The target is a protein annotated as "Conserved domain protein".

Target sequence: MKMAKETIYRYSLRTASNCWLGEVILTDSKEFFAMTDWGNFNYCWSIQEDIRKFILHLDEDYFSRKMFQSVSYQCSTKKMEDCCKRFASKVLPALKEAIKKELVNTEE

Starting minibinder sequence: SEEVLERIVRRLEEALRPLSDKVEVTVLLYRPDIVLFRITVYDPDGRKIKIAMMMLRDRGVDPDGERLGERLAKEAVRRVRARLARGRDGV

All structures and effects described here were predicted computationally, not measured.

## Variant 1: Thr26→Lys

Thr26, on the binder's first strand, lay against target Lys2 and Ala4. Relative to the starting design, the first reference, Thr26→Lys was predicted to be detrimental to binding. No reliable arrangement of the complex emerged, so repulsion from target Lys2 was only a possible explanation.

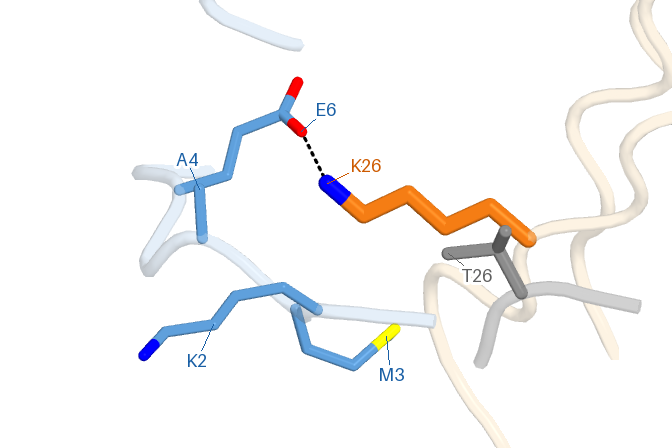
Thr26→Lys, with the old side chain in gray, the new one in orange, and target Lys2, Met3, Ala4 and Glu6 in blue. Each close-up shows one of several predicted models, with close polar atoms joined by dashes; the discussion ignores those that don't recur across predictions.

## Variant 2: Leu28→Lys + Leu56→Phe

Binder Leu28, on the first strand, touched target Phe33, while Leu56, on the third, touched target Met35. Following both replacements, the binder was expected to bind less tightly. It could not be placed with confidence. A charge beside the hydrophobic Phe33 may have been costly, but so may the extra bulk at position 56.

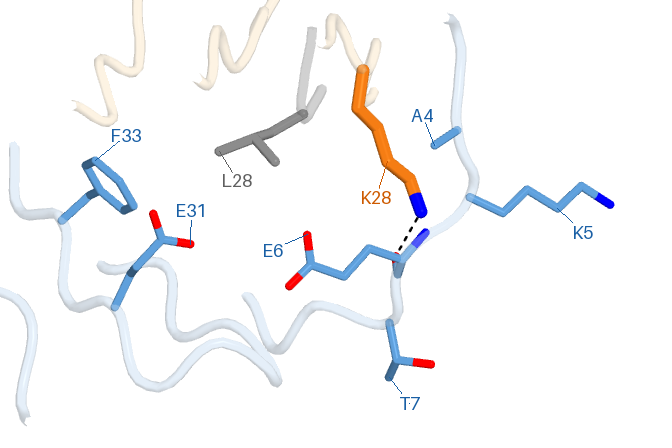
Leu28→Lys with target Ala4, Glu6, Glu31 and Phe33.

## Variant 3: Arg78→Leu

Arg78, in the binder's second helix, had no lasting contact with the target. Carrying Arg78→Leu, the binder was predicted to attach far more firmly, and it became the reference.

Leu78 rested against target Tyr73, whose ring probably suited a compact hydrophobic partner better than a long charged one. The binder also shifted: its Arg31 formed a salt bridge with target Glu23, and its Arg38 and Lys50 packed against target Glu31 and Cys44, respectively. Binder Asp33 lost its salt bridge to target Arg10, and binder Met54 left target Glu23 and Ile25.

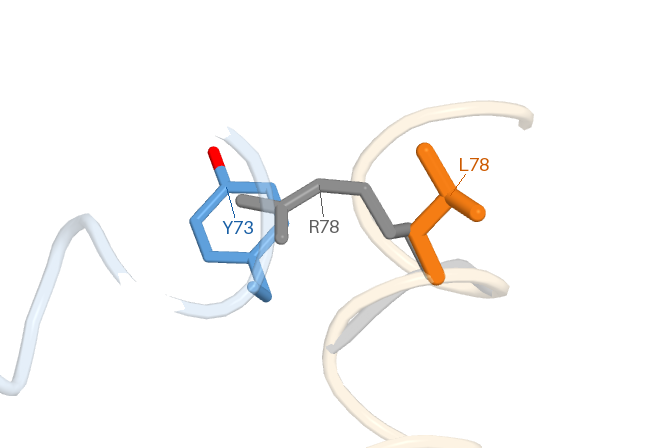
Arg78→Leu beside target Tyr73, with the old binder superimposed on the new pose.

## Variant 4: Leu5→Ala + Arg79→Tyr

Leu5, in the binder's first helix, touched target Met1. Arg79, in the second, hydrogen-bonded to target Asn42 and lay against Tyr73. With both replacements in place, modelled binding was worse. Ala5 hardly reached Met1, Tyr79 kept the ring contact without the hydrogen bond, and a shift in pose broke binder Arg31's salt bridge. Either replacement could have been responsible.

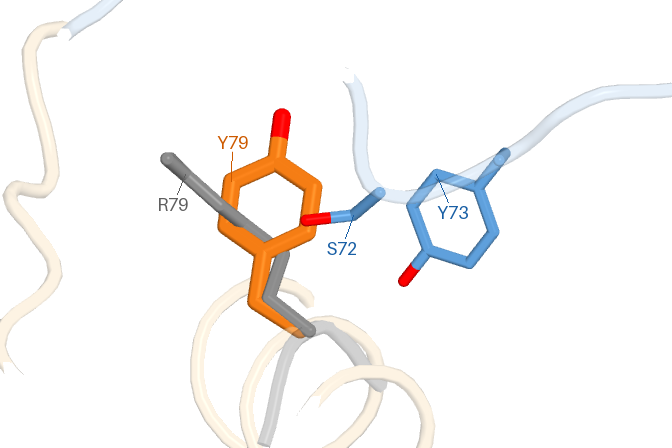
Arg79→Tyr near target Ser72 and Tyr73, with the old binder superimposed on the new pose.

## Variant 5: Lys50→Arg

Lys50, on the binder's third strand, contacted target Cys44. Lys50→Arg was predicted to benefit binding and was carried forward. Arginine kept that contact and hydrogen-bonded to the backbone of target Ser29, while binder Arg86 gained a hydrogen bond to target Ser72. These added bonds may have explained the gain in this particular setting.

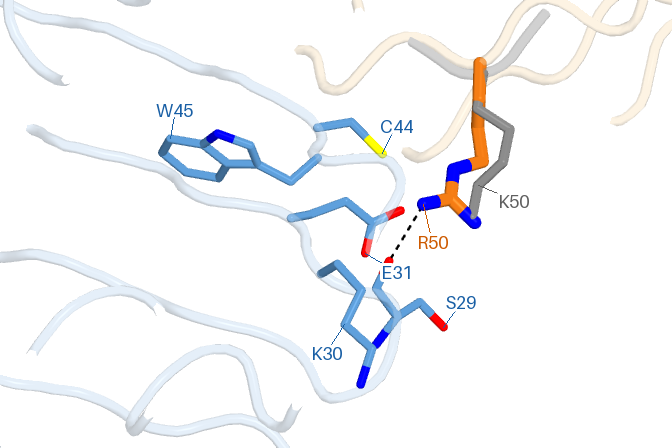
Lys50→Arg with target Ser29, Glu31 and Cys44.

## Variant 6: Arg50→Lys + Met53→Phe

Binder Arg50 engaged target Ser29 and Cys44, whereas Met53, on the same strand, only grazed target Phe33 and Asn42. Following the two replacements, the binder was expected to bind far less tightly. Lys50 and Phe53 scarcely met the target, and binder Arg31 and Arg86 lost their salt bridge and hydrogen bond. The drop exceeded the earlier gain from arginine, suggesting that the rigid phenylalanine also contributed.

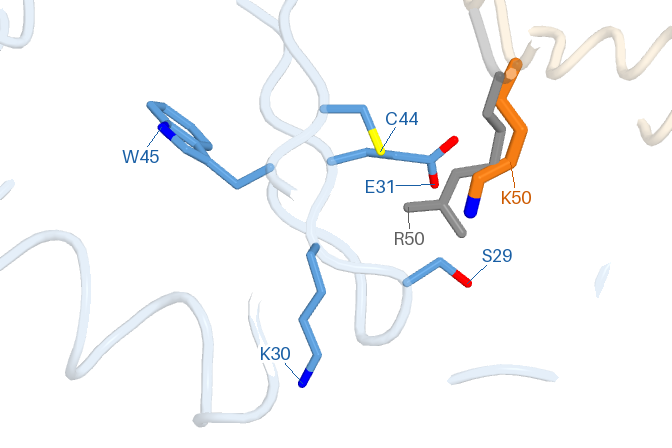
Arg50→Lys with target Ser29, Glu31 and Cys44.

## Variant 7: Ala52→Pro + Val91→Pro

Ala52, on the binder's third strand, touched target Glu31 and Phe33, and the terminal Val91 touched target Ile47 and Phe54. Carrying both prolines, the binder was predicted to attach more firmly, making it the new reference.

Pro52 nestled against target Phe33, Asn42, Tyr43 and Cys44, where its small nonpolar ring may have fitted well. The backbone of Pro91 hydrogen-bonded to target Tyr62 and Lys66, although binder Arg86 lost its bond to target Ser72. Neither proline could be credited alone.

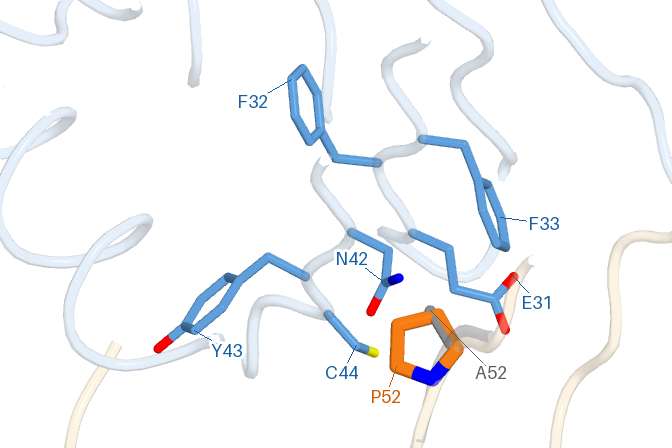
Ala52→Pro among target Phe33, Asn42, Tyr43 and Cys44.

## Variant 8: Met53→Val + Gly90→Asp

Binder Met53 brushed target Phe33 and Asn42, and Gly90, in the binder's tail, made a backbone hydrogen bond to target Lys66. With both replaced, the binder was computed to bind worse. Val53 remained peripheral, Asp90 hardly reached Lys66, and binder Pro91 also lost its bond to that lysine. Removing a flexible glycine may have disturbed the tail here, but the valine could equally have been at fault.

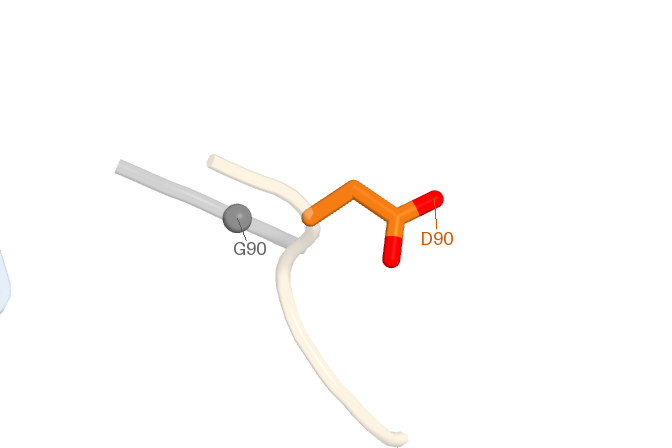
Gly90→Asp, with no target residue near enough to be drawn.

## Variant 9: Thr26→Glu

Binder Thr26 now lay along target Lys2, Met3 and Ala4. Relative to the reference, Thr26→Glu was predicted to be neutral for binding, and it was not kept. Glutamate touched only Lys2, while binder Glu2 gained contact with target Met1. A favorable charge near the lysine may have offset the lost packing, consistent with the poorer prediction for Thr26→Lys.

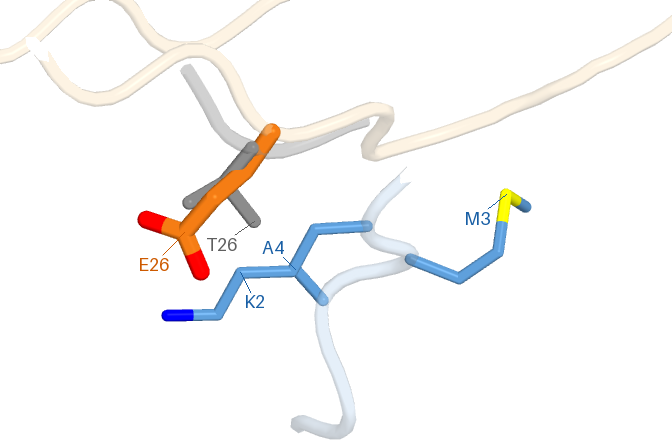
Thr26→Glu beside target Lys2, Met3 and Ala4.

## Variant 10: Gly60→Asp + Glu70→Arg

Neither Gly60, in a binder loop, nor Glu70, in its second helix, touched the target consistently. Following these replacements, the binder was expected to bind about as tightly as the reference, which was retained. The new residues also stayed off the interface, presumably leaving their charges with little influence.

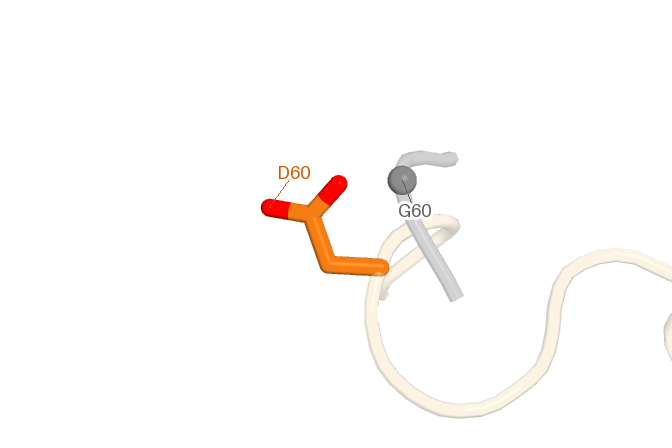
Gly60→Asp, with no target residue close enough to appear.

## Variant 11: Met54→Trp

Met54, on the binder's third strand, rested on target Phe33 and Met35. Carrying Met54→Trp, the binder was predicted to attach with about equal firmness, so methionine stayed. Tryptophan additionally reached target Ala34, Asn40, Phe41 and Asn42. The wider footprint brought no evident gain, perhaps because methionine already covered the useful hydrophobic surface.

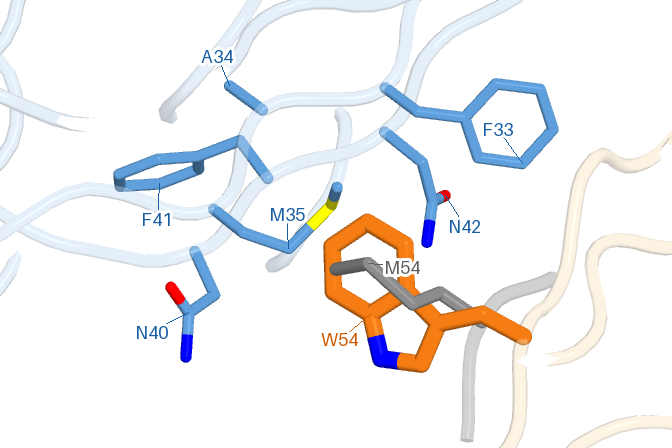
Met54→Trp with target Phe33, Ala34, Met35, Asn40, Phe41 and Asn42.

## Variant 12: Glu2→Phe + Thr26→Glu

Glu2, in the binder's first helix, only skimmed target Met1, while binder Thr26 contacted target Lys2 through Ala4. With both replacements in place, modelled binding was about the same, and neither was adopted. Phe2 packed against Met1, and Glu26 again touched only Lys2. Since Thr26→Glu alone had appeared neutral, the phenylalanine seemed to add little.

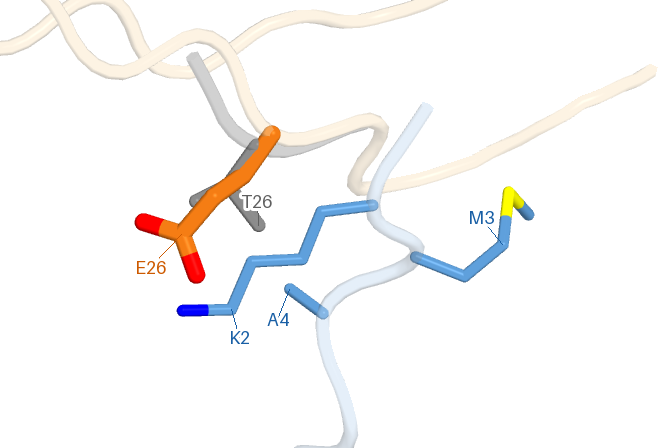
Thr26→Glu alongside target Lys2, Met3 and Ala4.

## Variant 13: Arg31→Tyr + Met54→Asn

Arg31, on the binder's first strand, paired with target Glu23 despite the nearby positive charge of target Arg10. Binder Met54 covered target Phe33 and Met35. Together, the replacements were predicted to be detrimental to binding.

Tyr31 hydrogen-bonded to Arg10, and Asn54 to target Asn42 and the Ala34 backbone. These bonds apparently did not repay the loss of the salt bridge and the Met35 packing, though the two effects could not be separated.

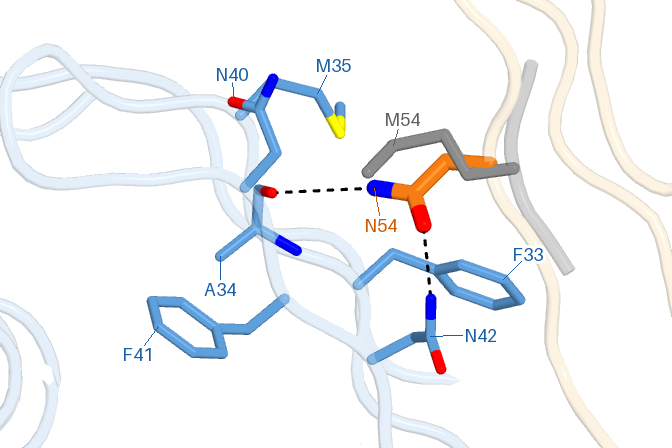
Met54→Asn with target Phe33, Ala34, Met35 and Asn42.

## Variant 14: Leu36→Ile + Pro52→Trp

Leu36, on the binder's second strand, touched target Ile25 and Phe33, and binder Pro52 met target Phe33 and Asn42 through Cys44. Following both replacements, the binder was expected to bind much less tightly.

Ile36 no longer reached Ile25, while Trp52 hydrogen-bonded to target Glu31 but left Asn42 and Tyr43. Binder Arg31's salt bridge and Arg79's hydrogen bond also disappeared. Tryptophan may have been too bulky, although isoleucine's different branching could have mattered too.

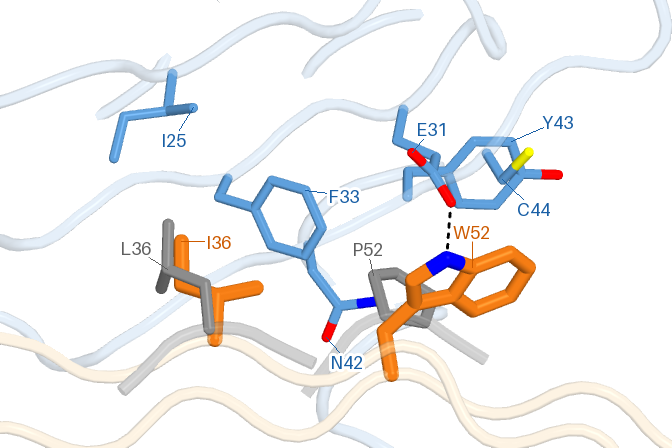
Leu36→Ile + Pro52→Trp with target Ile25, Glu31, Phe33 and Cys44.

## Variant 15: Pro52→Ile

Here binder Pro52, seated against target Phe33, Asn42, Tyr43 and Cys44, was replaced alone. Carrying Pro52→Ile, the binder was predicted to attach less firmly. Isoleucine gained target Glu31 and a backbone hydrogen bond to Asn42 but lost Tyr43 and Cys44. Binder Val9, Leu28 and Leu36 each lost hydrophobic packing too, suggesting that proline helped the wider interface to seat.

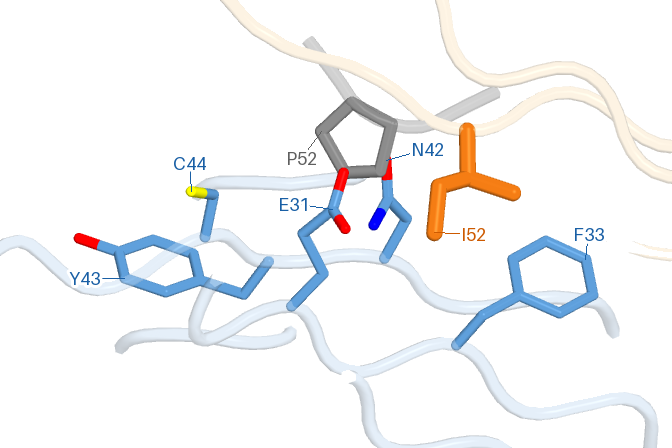
Pro52→Ile among target Glu31, Phe33, Asn42, Tyr43 and Cys44.

## Variant 16: Glu6→Leu + Leu28→Tyr

Glu6, in the binder's first helix, contacted target Met1, and binder Leu28 contacted target Phe33. With both replacements in place, computed binding was worse. Leu6 still touched Met1, but Tyr28 met target Ala4 and Ile8 instead of Phe33. Losing that contact may have outweighed new ones along the binder's first strand, though the tyrosine was not tested alone.

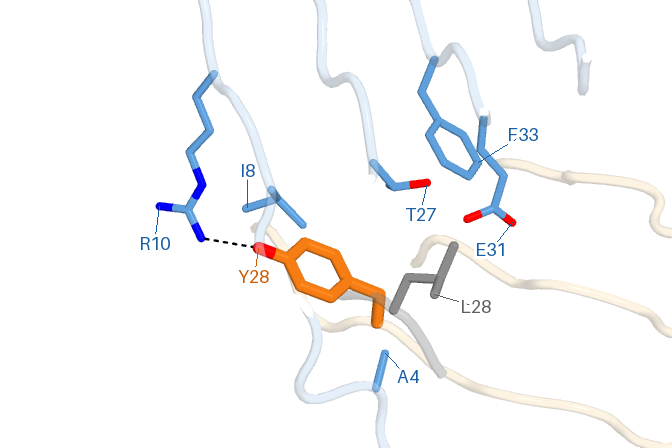
Leu28→Tyr with target Ala4, Ile8 and Phe33.

## Variant 17: Arg50→Lys

In the current reference, binder Arg50 touched target Cys44 but no longer bonded to Ser29. Arg50→Lys was predicted to be neutral for binding, and arginine stayed. Lysine kept the Cys44 contact and itself hydrogen-bonded to the Ser29 backbone. Arginine's earlier advantage therefore seemed to depend on the surrounding sequence.

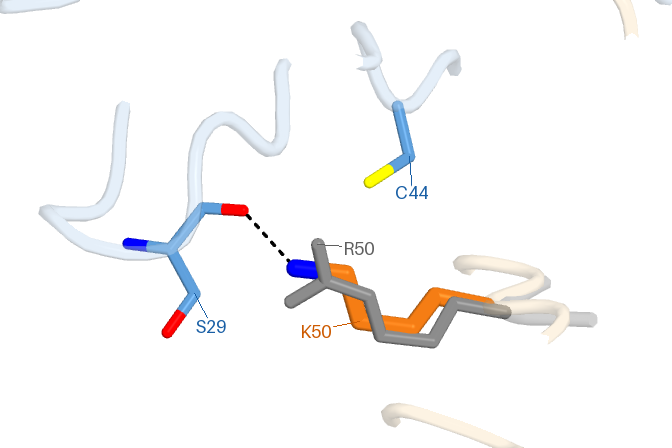
Arg50→Lys beside target Ser29 and Cys44.

## Variant 18: Arg31→Val + Arg50→Gln

Binder Arg31 formed a salt bridge with target Glu23, and binder Arg50 lay against target Cys44. Following these replacements, the binder was expected to bind less tightly. Gln50 kept Cys44 and hydrogen-bonded to target Glu31, whereas Val31 made no stable contact. The missing salt bridge was a plausible cause, but losing the charge at position 50 may also have counted.

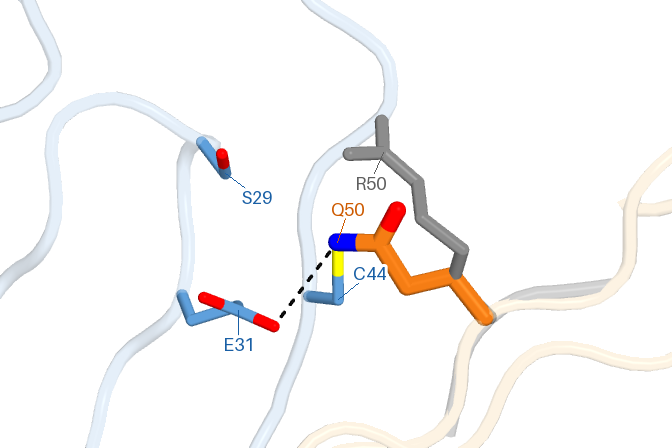
Arg50→Gln with target Ser29, Glu31 and Cys44.

## Variant 19: Arg79→Lys + Gly90→Asp

Binder Arg79 hydrogen-bonded to target Asn42 and touched Tyr73, while the backbone of binder Gly90 bonded to target Lys66. Carrying both replacements, the binder was predicted to attach more firmly, and it became the reference.

Lys79 preserved arginine's contacts, and Asp90 formed a salt bridge with Lys66. Binder Glu24 paired with target Lys2, and binder Arg50 and Arg86 met target Ser29 and Gln69, respectively, though Pro91 lost its bond to target Tyr62. The new charge pairs probably helped, but Asp90 had formed none alongside Met53→Val, so its value alone remained uncertain.

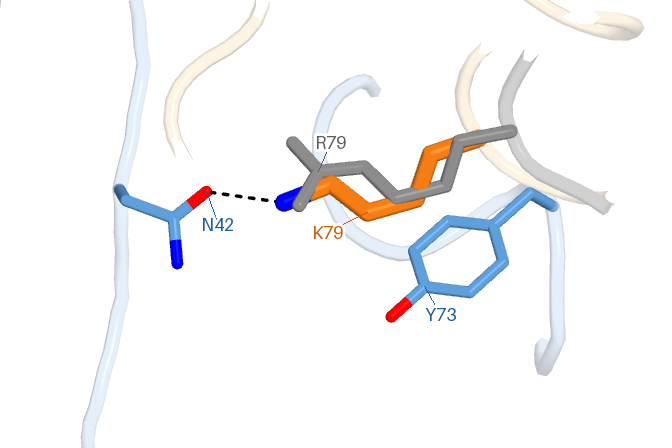
Arg79→Lys with target Asn42 and Tyr73.

## What the predictions favored

The best design combined Lys50→Arg + Ala52→Pro + Arg78→Leu + Arg79→Lys + Gly90→Asp + Val91→Pro. It was predicted to bind far better than the starting design, with a confidently modelled interface.

Final sequence: SEEVLERIVRRLEEALRPLSDKVEVTVLLYRPDIVLFRITVYDPDGRKIRIPMMMLRDRGVDPDGERLGERLAKEAVLKVRARLARGRDDP

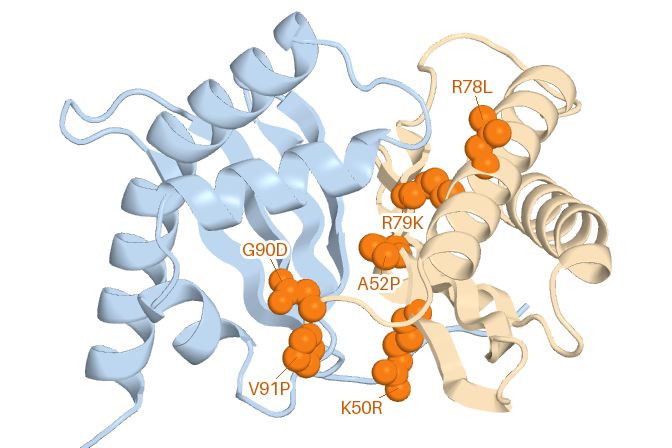
The whole final complex, with the target in pale blue, the binder in pale orange and side chains that differ from the start as orange spheres.

The predictions favored moderately sized hydrophobic residues on the binder's strands, with Leu28, Leu36, Pro52 and Met54 gathered around target Phe33. Binder Val27 made backbone hydrogen bonds to target Lys2 and Ala4, while the first helix covered target Met1. The largest gain from a single replacement came from placing binder Leu78 against target Tyr73.

Around this core, the favored design paired opposite charges: binder Arg31 with target Glu23, Arg38 with target Glu6 and Glu31, Glu24 with target Lys2, and Asp90 with target Lys66. Arginine or lysine suited binder position 50, beside target Cys44, and position 79, beside target Asn42.

The predictions argued against lysine at binder position 26 and isoleucine at 52. Less certainly, because the replacements came in pairs, they discouraged tryptophan at 52, lysine or tyrosine at 28, asparagine at 54, and giving up Arg31 or Met53. Extra contacts alone did not ensure better predicted binding, particularly when existing hydrophobic packing or a salt bridge was lost in exchange.